# Fitting a nanobody to ribosomal protein L11 methyltransferase

How do you cover a greasy patch of protein when acidic side chains sit along its edge? Nonpolar groups favor burial, while charged groups need water or a polar partner. That is the problem at our site on ribosomal protein L11 methyltransferase from Bacillales. Every binding effect and structure we discuss comes from a prediction model, with no laboratory measurement behind it.

Here is the target: MLDGVFERVDVIVANILAEVILLFPEDVYNTLKPGGLFIASGIIAEKAETVREAIRAAGLTVLTTEVQGDWVAVIAKRGEN

And here is the starting nanobody: QVQLQESGGGLVQPGGSLRLSCIASGRTSSLNVMGWFRQVPGKERTFVSGISLRSDSTYYVNSVKGRFTISRDRAKNTVYLQMNSLKPEDTAVYYCAAYDLLSTTLYWGQGTQVTVSS

This is the structural model for those sequences.
């Protein structure tokens, strides 16, 4: 259970640089309800795989990566369990 | 809702060391990450280092890896940046930052000047 977080949520959005995102994927997992979505954007393309791997390591399933020029957004899901 | 106060900047010769501190106050229990950015006049702020407030995992940009160490004191809500082997290229205003995942809020301190010069 995350300190200062009393409720689980259906969706978490983070539009911030990859280096910061890499520090909190476990927080994302623990804060999402089962079946919840994580949408991470502001990621420069060269860091996209590193971010996807960190998201997977935290127990989320990567659903898609949306590419727009040099930037990507990664969409991931917490399983129903 | 969160205030950040940096200290520890100053003038130092190349090869020297400084330790920056950042004290967080206010609604700090919701914060996920704290870290440091730096800014040279006329340029954008750039990330330097961060630490997870949940796991103590750390991250460093390549230009400071091996020279800078981020750490924190849970009891004092304080994050430190130990800067060793300083170079003229490290001259900048250093900003403490804190990130709240749920509110998607990035909080900033007022900055502390670090000058590395002969």
């Amino acid at each position: 259970m995350l300190d200062g977080v009393f409720e689980r949520v259906d969706v978490i959005v983070a539009n911030i640089l990859a280096e910061v995102i890499l520090l909190f994927p476990e927080d994302v997992y623990n804060t999402l309800k089962p079946g919840g979505l994580f949408i991470a954007s502001g990621i420069i393309a060269e860091k996209a795989e590193t971010v996807r791997e960190a998201i997977r390591a935290a127990g989320l399933t990567v659903l898609t990566t949306e590419v727009q020029g040099d930037w990507v957004a990664v969409i991931a899901k917490r399983g129903e369990n | 809702q969160v205030q950040l106060q940096e200290s520890g900047g100053g003038l130092v010769q190349p090869g020297g060391s400084l330790r920056l501190s950042c004290i967080a106050s206010g609604r700090t229990s919701s914060l996920n990450v704290m870290g440091w950015f730096r800014q040279v006049p006329g340029k954008e702020r750039t990330f330097v280092s961060g630490i997870s407030l949940r796991s103590d995992s750390t991250y460093y940009v390549n230009s400071v890896k091996g020279r800078f160490t981020i750490s924190r004191d849970r009891a004092k809500n304080t994050v430190y940046l130990q800067m060793n082997s300083l170079k003229p290229e490290d001259t900048a205003v250093y900003y403490c930052a804190a990130y709240d995942l749920l509110s998607t809020t990035l909080y900033w301190g007022q900055g502390t000047q670090v000058t590395v010069s002969s």

Numbering runs sequentially along each chain rather than by an antibody scheme. At the outset, the binder's V33, Y99 and L101 surround the target's helical F24, while framework residues F37 and F47 cover target L17, E19 and V20. Each variant is made from the running best and compared with it.

## S30->F/V33->Y

In the S30->F/V33->Y variant, the predicted bond with the target is far weaker than in the starting design. In CDR1, S30 has no steady contact, while V33 rests against target L23 and F24. With both enlarged, no reliable pose emerges. Tyrosine may crowd the valine's space, but we cannot separate the two replacements.

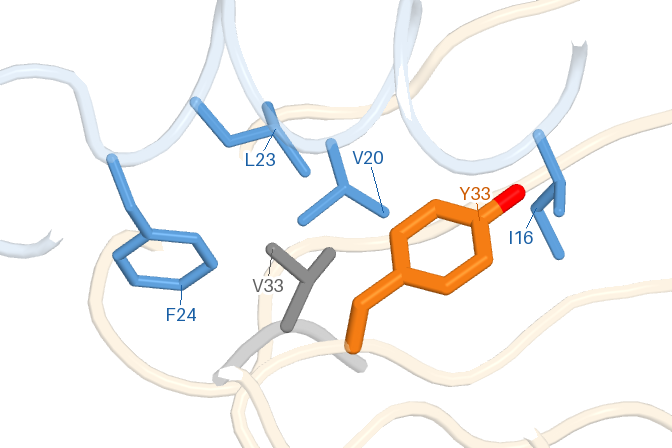
V33->Y beside target I16, V20, L23 and F24, with the old side chain gray, the new one orange and target residues blue. These views use one predicted model apiece and draw its polar contacts as dashes; the description keeps to bonds found in a majority of the models.

## S30->T/T104->N

The S30->T/T104->N variant should bind more tightly than the running best. Position 30 stays out of steady contact. In CDR3, T104 only grazes target V13, whereas asparagine lies against A14 and hydrogen-bonds to the N15 backbone. An amide suits an exposed backbone, though neither replacement can claim the credit alone. We carry both forward.

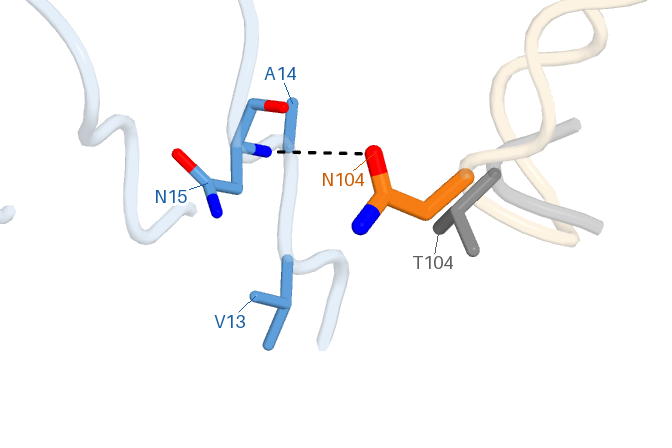
T104->N beside target V13, A14 and N15.

## Y99->R/N104->F

Against the running best, the Y99->R/N104->F variant loses heavily on predicted affinity. In CDR3, Y99 covers target I16, V20 and F24, and N104 bonds to the backbone. The variant has no dependable pose. Charge on a nonpolar patch could be responsible, as could a bulky ring replacing the amide.

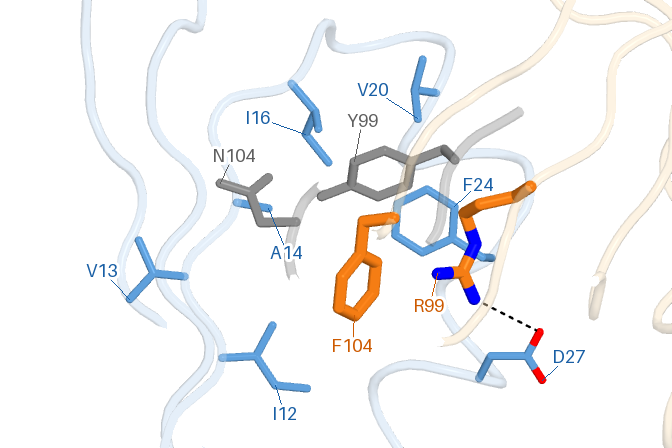
Y99->R/N104->F with target I12, V13, A14, I16, V20, F24 and D27.

## S55->R

So, the S55->R variant versus the running best: the variant is predicted to bind tighter. This CDR2 serine makes no lasting contact. Arginine reaches the target's helical E26, lies against it and forms a salt bridge. Its length and positive charge plausibly suit this acidic edge, and we keep it.

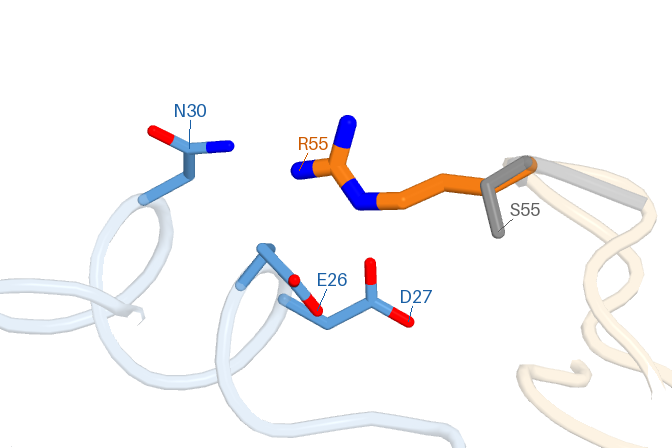
S55->R beside target E26, D27 and N30.

## Y99->L

In the Y99->L variant, the modelled bond is much weaker than in the running best. Leucine retains target F24 but gives up the tyrosine's contacts with I16 and V20. Elsewhere, binder Y59 loses target L22, and binder L101 loses I12 and V28. Being hydrophobic seems insufficient here; the broad ring may also steady the surrounding interface.

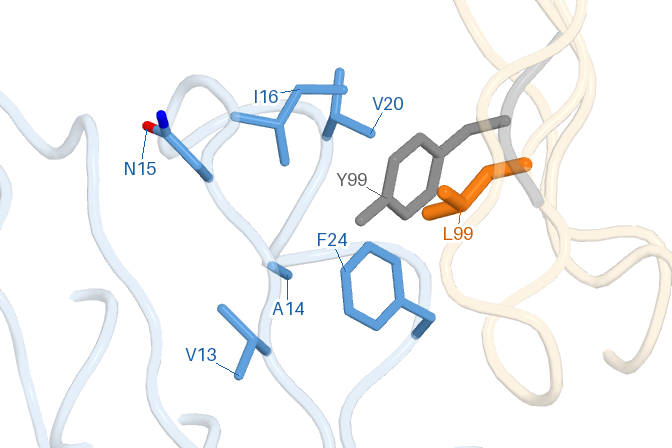
Y99->L with target V13 through I16, V20 and F24.

## Y99->D

The Y99->D variant should bind far less tightly than the running best. No trustworthy pose remains, so we can only infer why. Aspartate is too short to span target I16, V20 and F24 as tyrosine does, and its charge is costly to bury.

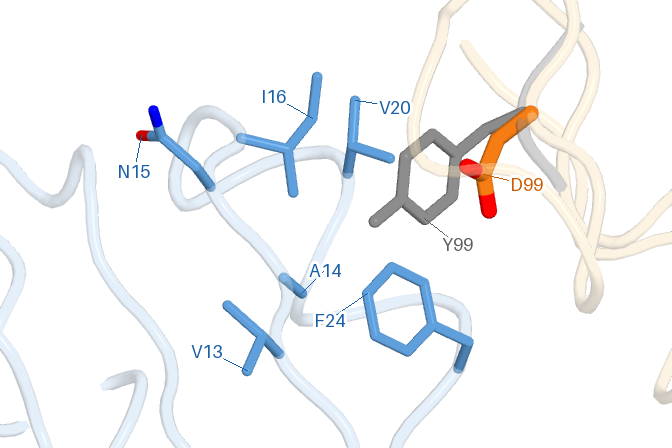
Y99->D laid onto the earlier design's pose, with target V13 through I16, V20 and F24.

## D56->G

Against the running best, the D56->G variant roughly ties on predicted affinity. Neither residue at this CDR2 position touches the target consistently. Removing an acid near an acidic surface sounds useful, but this one appears too remote to matter. D56 stays.

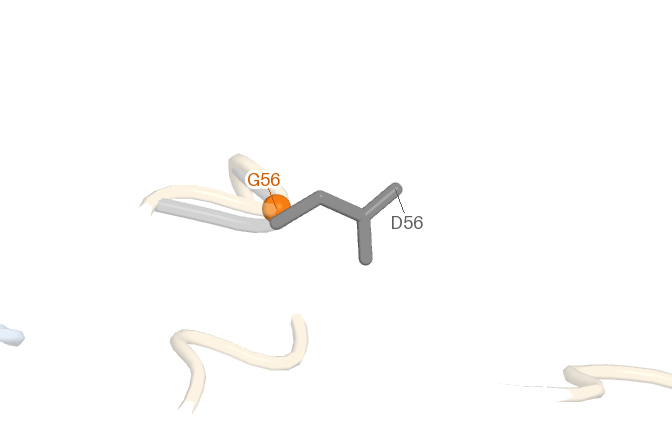
D56->G, with no target residue close enough to be drawn.

## L106->P

So, the L106->P variant versus the running best: the variant is expected to bind much more weakly. In CDR3, L106 sits against target I16. Proline loses that contact, although binder N104 picks up target V13. Proline has less reach and restricts the backbone, and either could contribute.

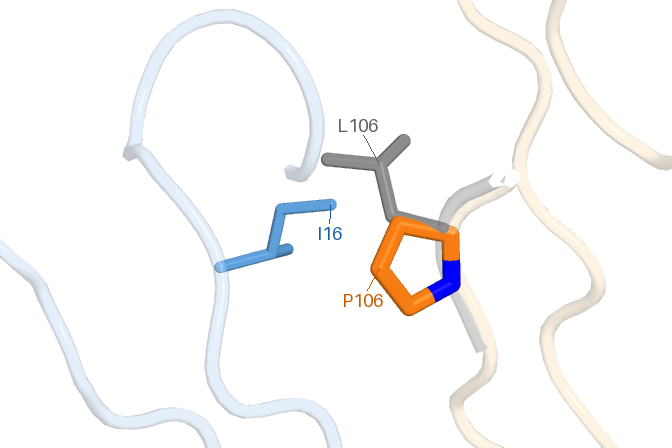
L106->P beside target I16.

## G50->R/L106->F

In the G50->R/L106->F variant, the computed bond is far weaker than in the running best. G50 in CDR2 just brushes target L23, and L106 meets I16. With both enlarged, the model cannot place the binder confidently. Crowding is plausible at either position, and arginine also brings charge toward a leucine.

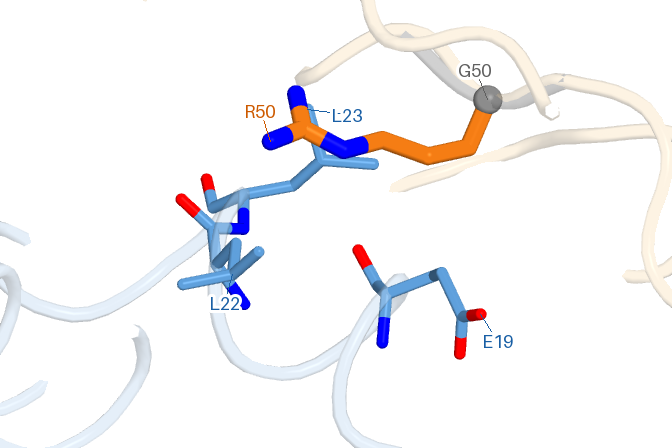
G50->R laid onto the earlier design's pose, with target E19, L22 and L23.

## N104->G

The N104->G variant should bind about as well as the running best. Glycine gives up both the contact with target A14 and the hydrogen bond to the N15 backbone. The contacts do not explain the tie, and it cautions us against crediting that bond for the earlier gain. We retain N104.

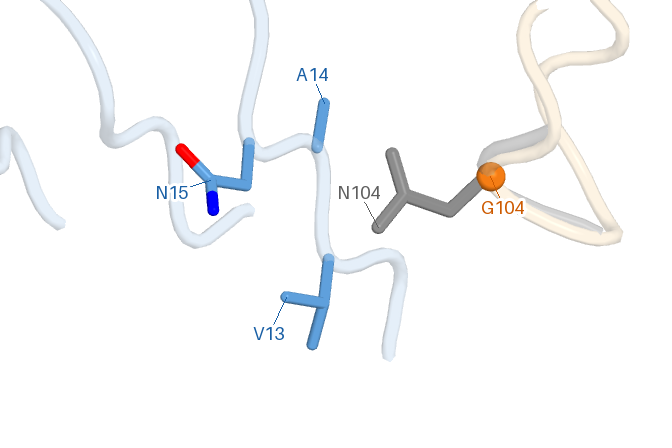
N104->G beside target V13, A14 and N15.

## N32->S/S57->Q

Against the running best, the N32->S/S57->Q variant loses on predicted affinity. In CDR1, N32 hydrogen-bonds to target D27, while the shorter serine only skims F24 and D27. In CDR2, glutamine turns S57's faint touch on target L23 into real packing. Binder L102 also loses target T31. The losses may outweigh the added packing, but the replacements are not tested separately.

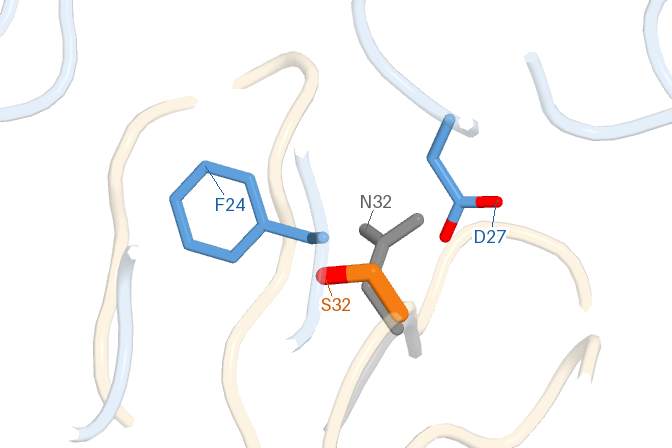
N32->S beside target F24 and D27.

## S29->R

So, the S29->R variant versus the running best: they are predicted to bind about the same. This CDR1 serine hardly reaches target D3, whereas arginine lies against it and forms a salt bridge. Perhaps the cost of shedding water and ordering the side chain cancels the attraction. S29 stays.

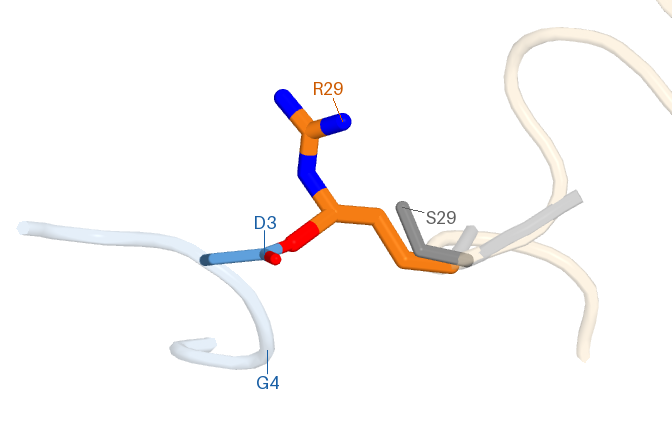
S29->R beside target D3 and G4.

## L101->E

In the L101->E variant, the predicted bond is much weaker than in the running best. This CDR3 leucine nestles among target I12, F24, D27 and V28, and glutamate leaves no credible pose. It would put a negative charge in mostly nonpolar surroundings, next to another acid, which likely explains the loss.

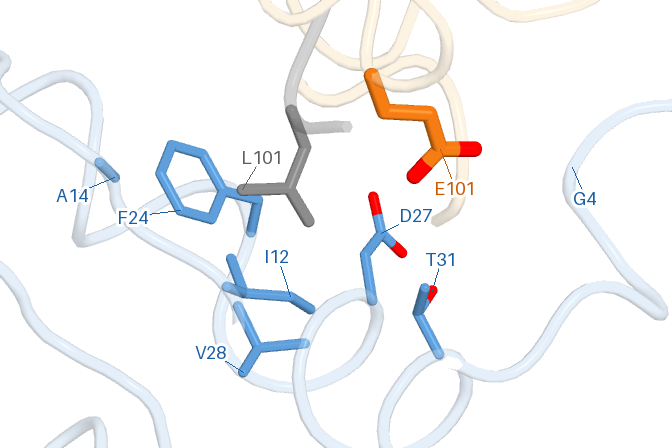
L101->E laid onto the earlier design's pose, with target G4, I12, A14, F24, D27, V28 and T31.

## N104->H

The N104->H variant should bind far less tightly than the running best. Histidine only glances off target V13 and A14, and the hydrogen bond to N15 disappears. But glycine loses that bond too, and ties. The likelier problem is fitting a rigid ring against this strand.

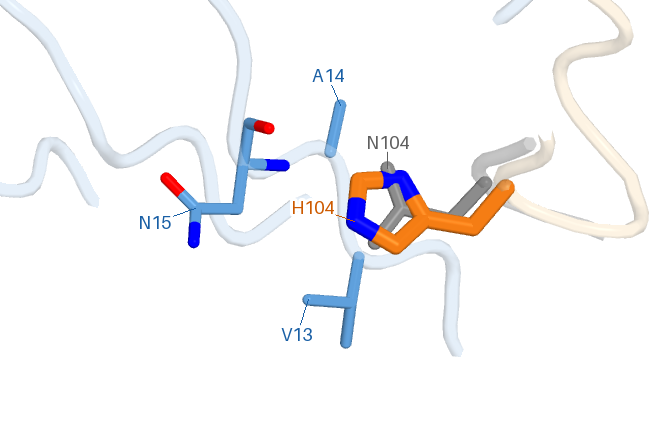
N104->H beside target V13, A14 and N15.

## Y99->M

Against the running best, the Y99->M variant loses by a wide margin on predicted affinity. Methionine scarcely meets target F24 and misses I16 and V20. Binder F37, Y59 and L101 lose target L17, L22 and I12, respectively. Binder R55 gains a salt bridge to target D27 and a hydrogen bond to the L23 backbone, and binder N104 bonds to the V13 backbone. These polar gains apparently cannot replace the packing around the tyrosine.

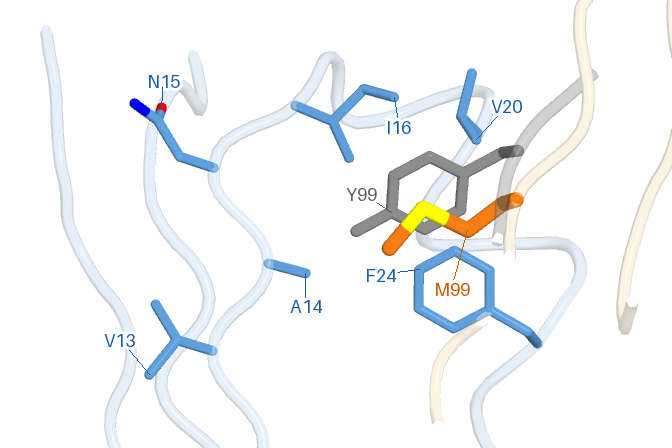
Y99->M with target V13 through I16, V20 and F24.

## S52->D/L106->V

So, the S52->D/L106->V variant versus the running best: the variant is modelled to bind far more weakly. S52 in CDR2 lightly touches target L23, and L106 rests on I16. The variant finds no convincing pose. Aspartate may be unwelcome beside a leucine, or valine may fall short of I16; we cannot tell which.

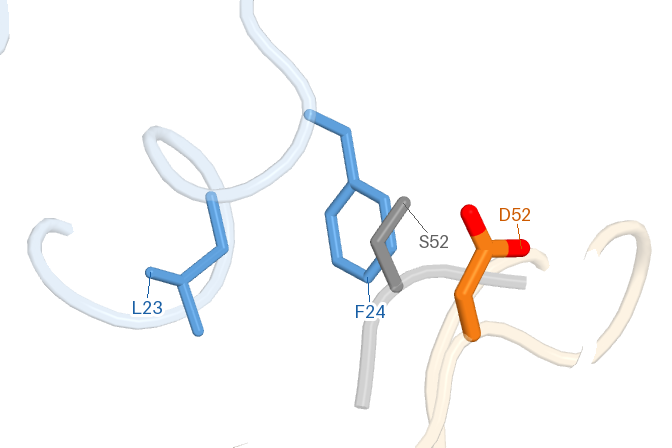
S52->D beside target L23 and F24.

## L101->M

In the L101->M variant, the predicted bond is stronger than in the running best. Methionine keeps target F24, D27 and V28, releases I12 and reaches T31. Binder L102 makes the opposite trade, from T31 to I12, and binder N104 adds packing against target N15. A flexible, uncharged chain may let the loop settle more comfortably. We keep this replacement.

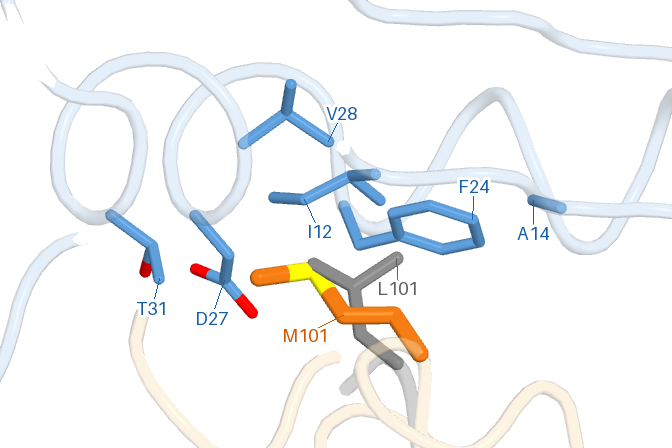
L101->M with target I12, A14, F24, D27, V28 and T31.

## What this target wants from a binder

The best design overall carries S30->T/S55->R/L101->M/T104->N. It is predicted to bind far better than the start, with a confidently modelled interface.

Its sequence is: QVQLQESGGGLVQPGGSLRLSCIASGRTSTLNVMGWFRQVPGKERTFVSGISLRRDSTYYVNSVKGRFTISRDRAKNTVYLQMNSLKPEDTAVYYCAAYDMLSNTLYWGQGTQVTVSS

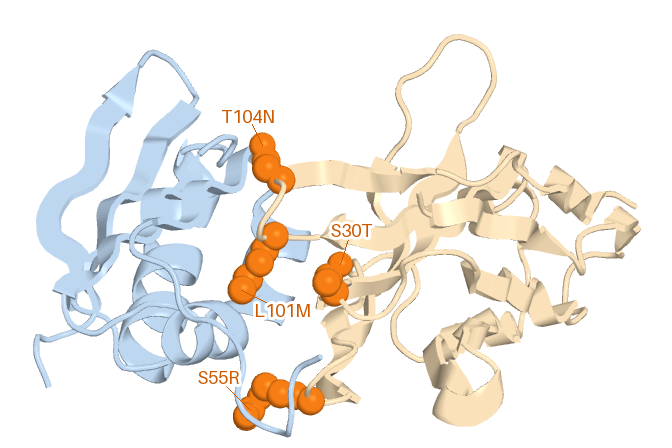
The final complex, with the target pale blue, the binder pale orange and side chains that differ from the start as orange spheres.

The predictions favor a nonpolar core led by binder Y99, whose aromatic ring spans target I16, V20 and F24. They favor an uncharged, hydrophobic chain at binder position 101, preferably methionine, and leucine at 106 against target I16. Binder V33, F37, F47, Y59 and L102 complete the packing, though none is tested alone.

At the acidic edge, the predictions favor binder R55 paired with target E26, while binder N32 keeps its hydrogen bond to target D27. A salt bridge is no guarantee, since the one to target D3 brings no clear gain. Binder position 104 accepts asparagine or glycine.

What the predictions disfavor is trading Y99 for an aliphatic chain, putting acids at binder positions 99 or 101, proline at 106, or a ring at 104. They suggest preserving the fit of the nonpolar core and placing charge at its rim.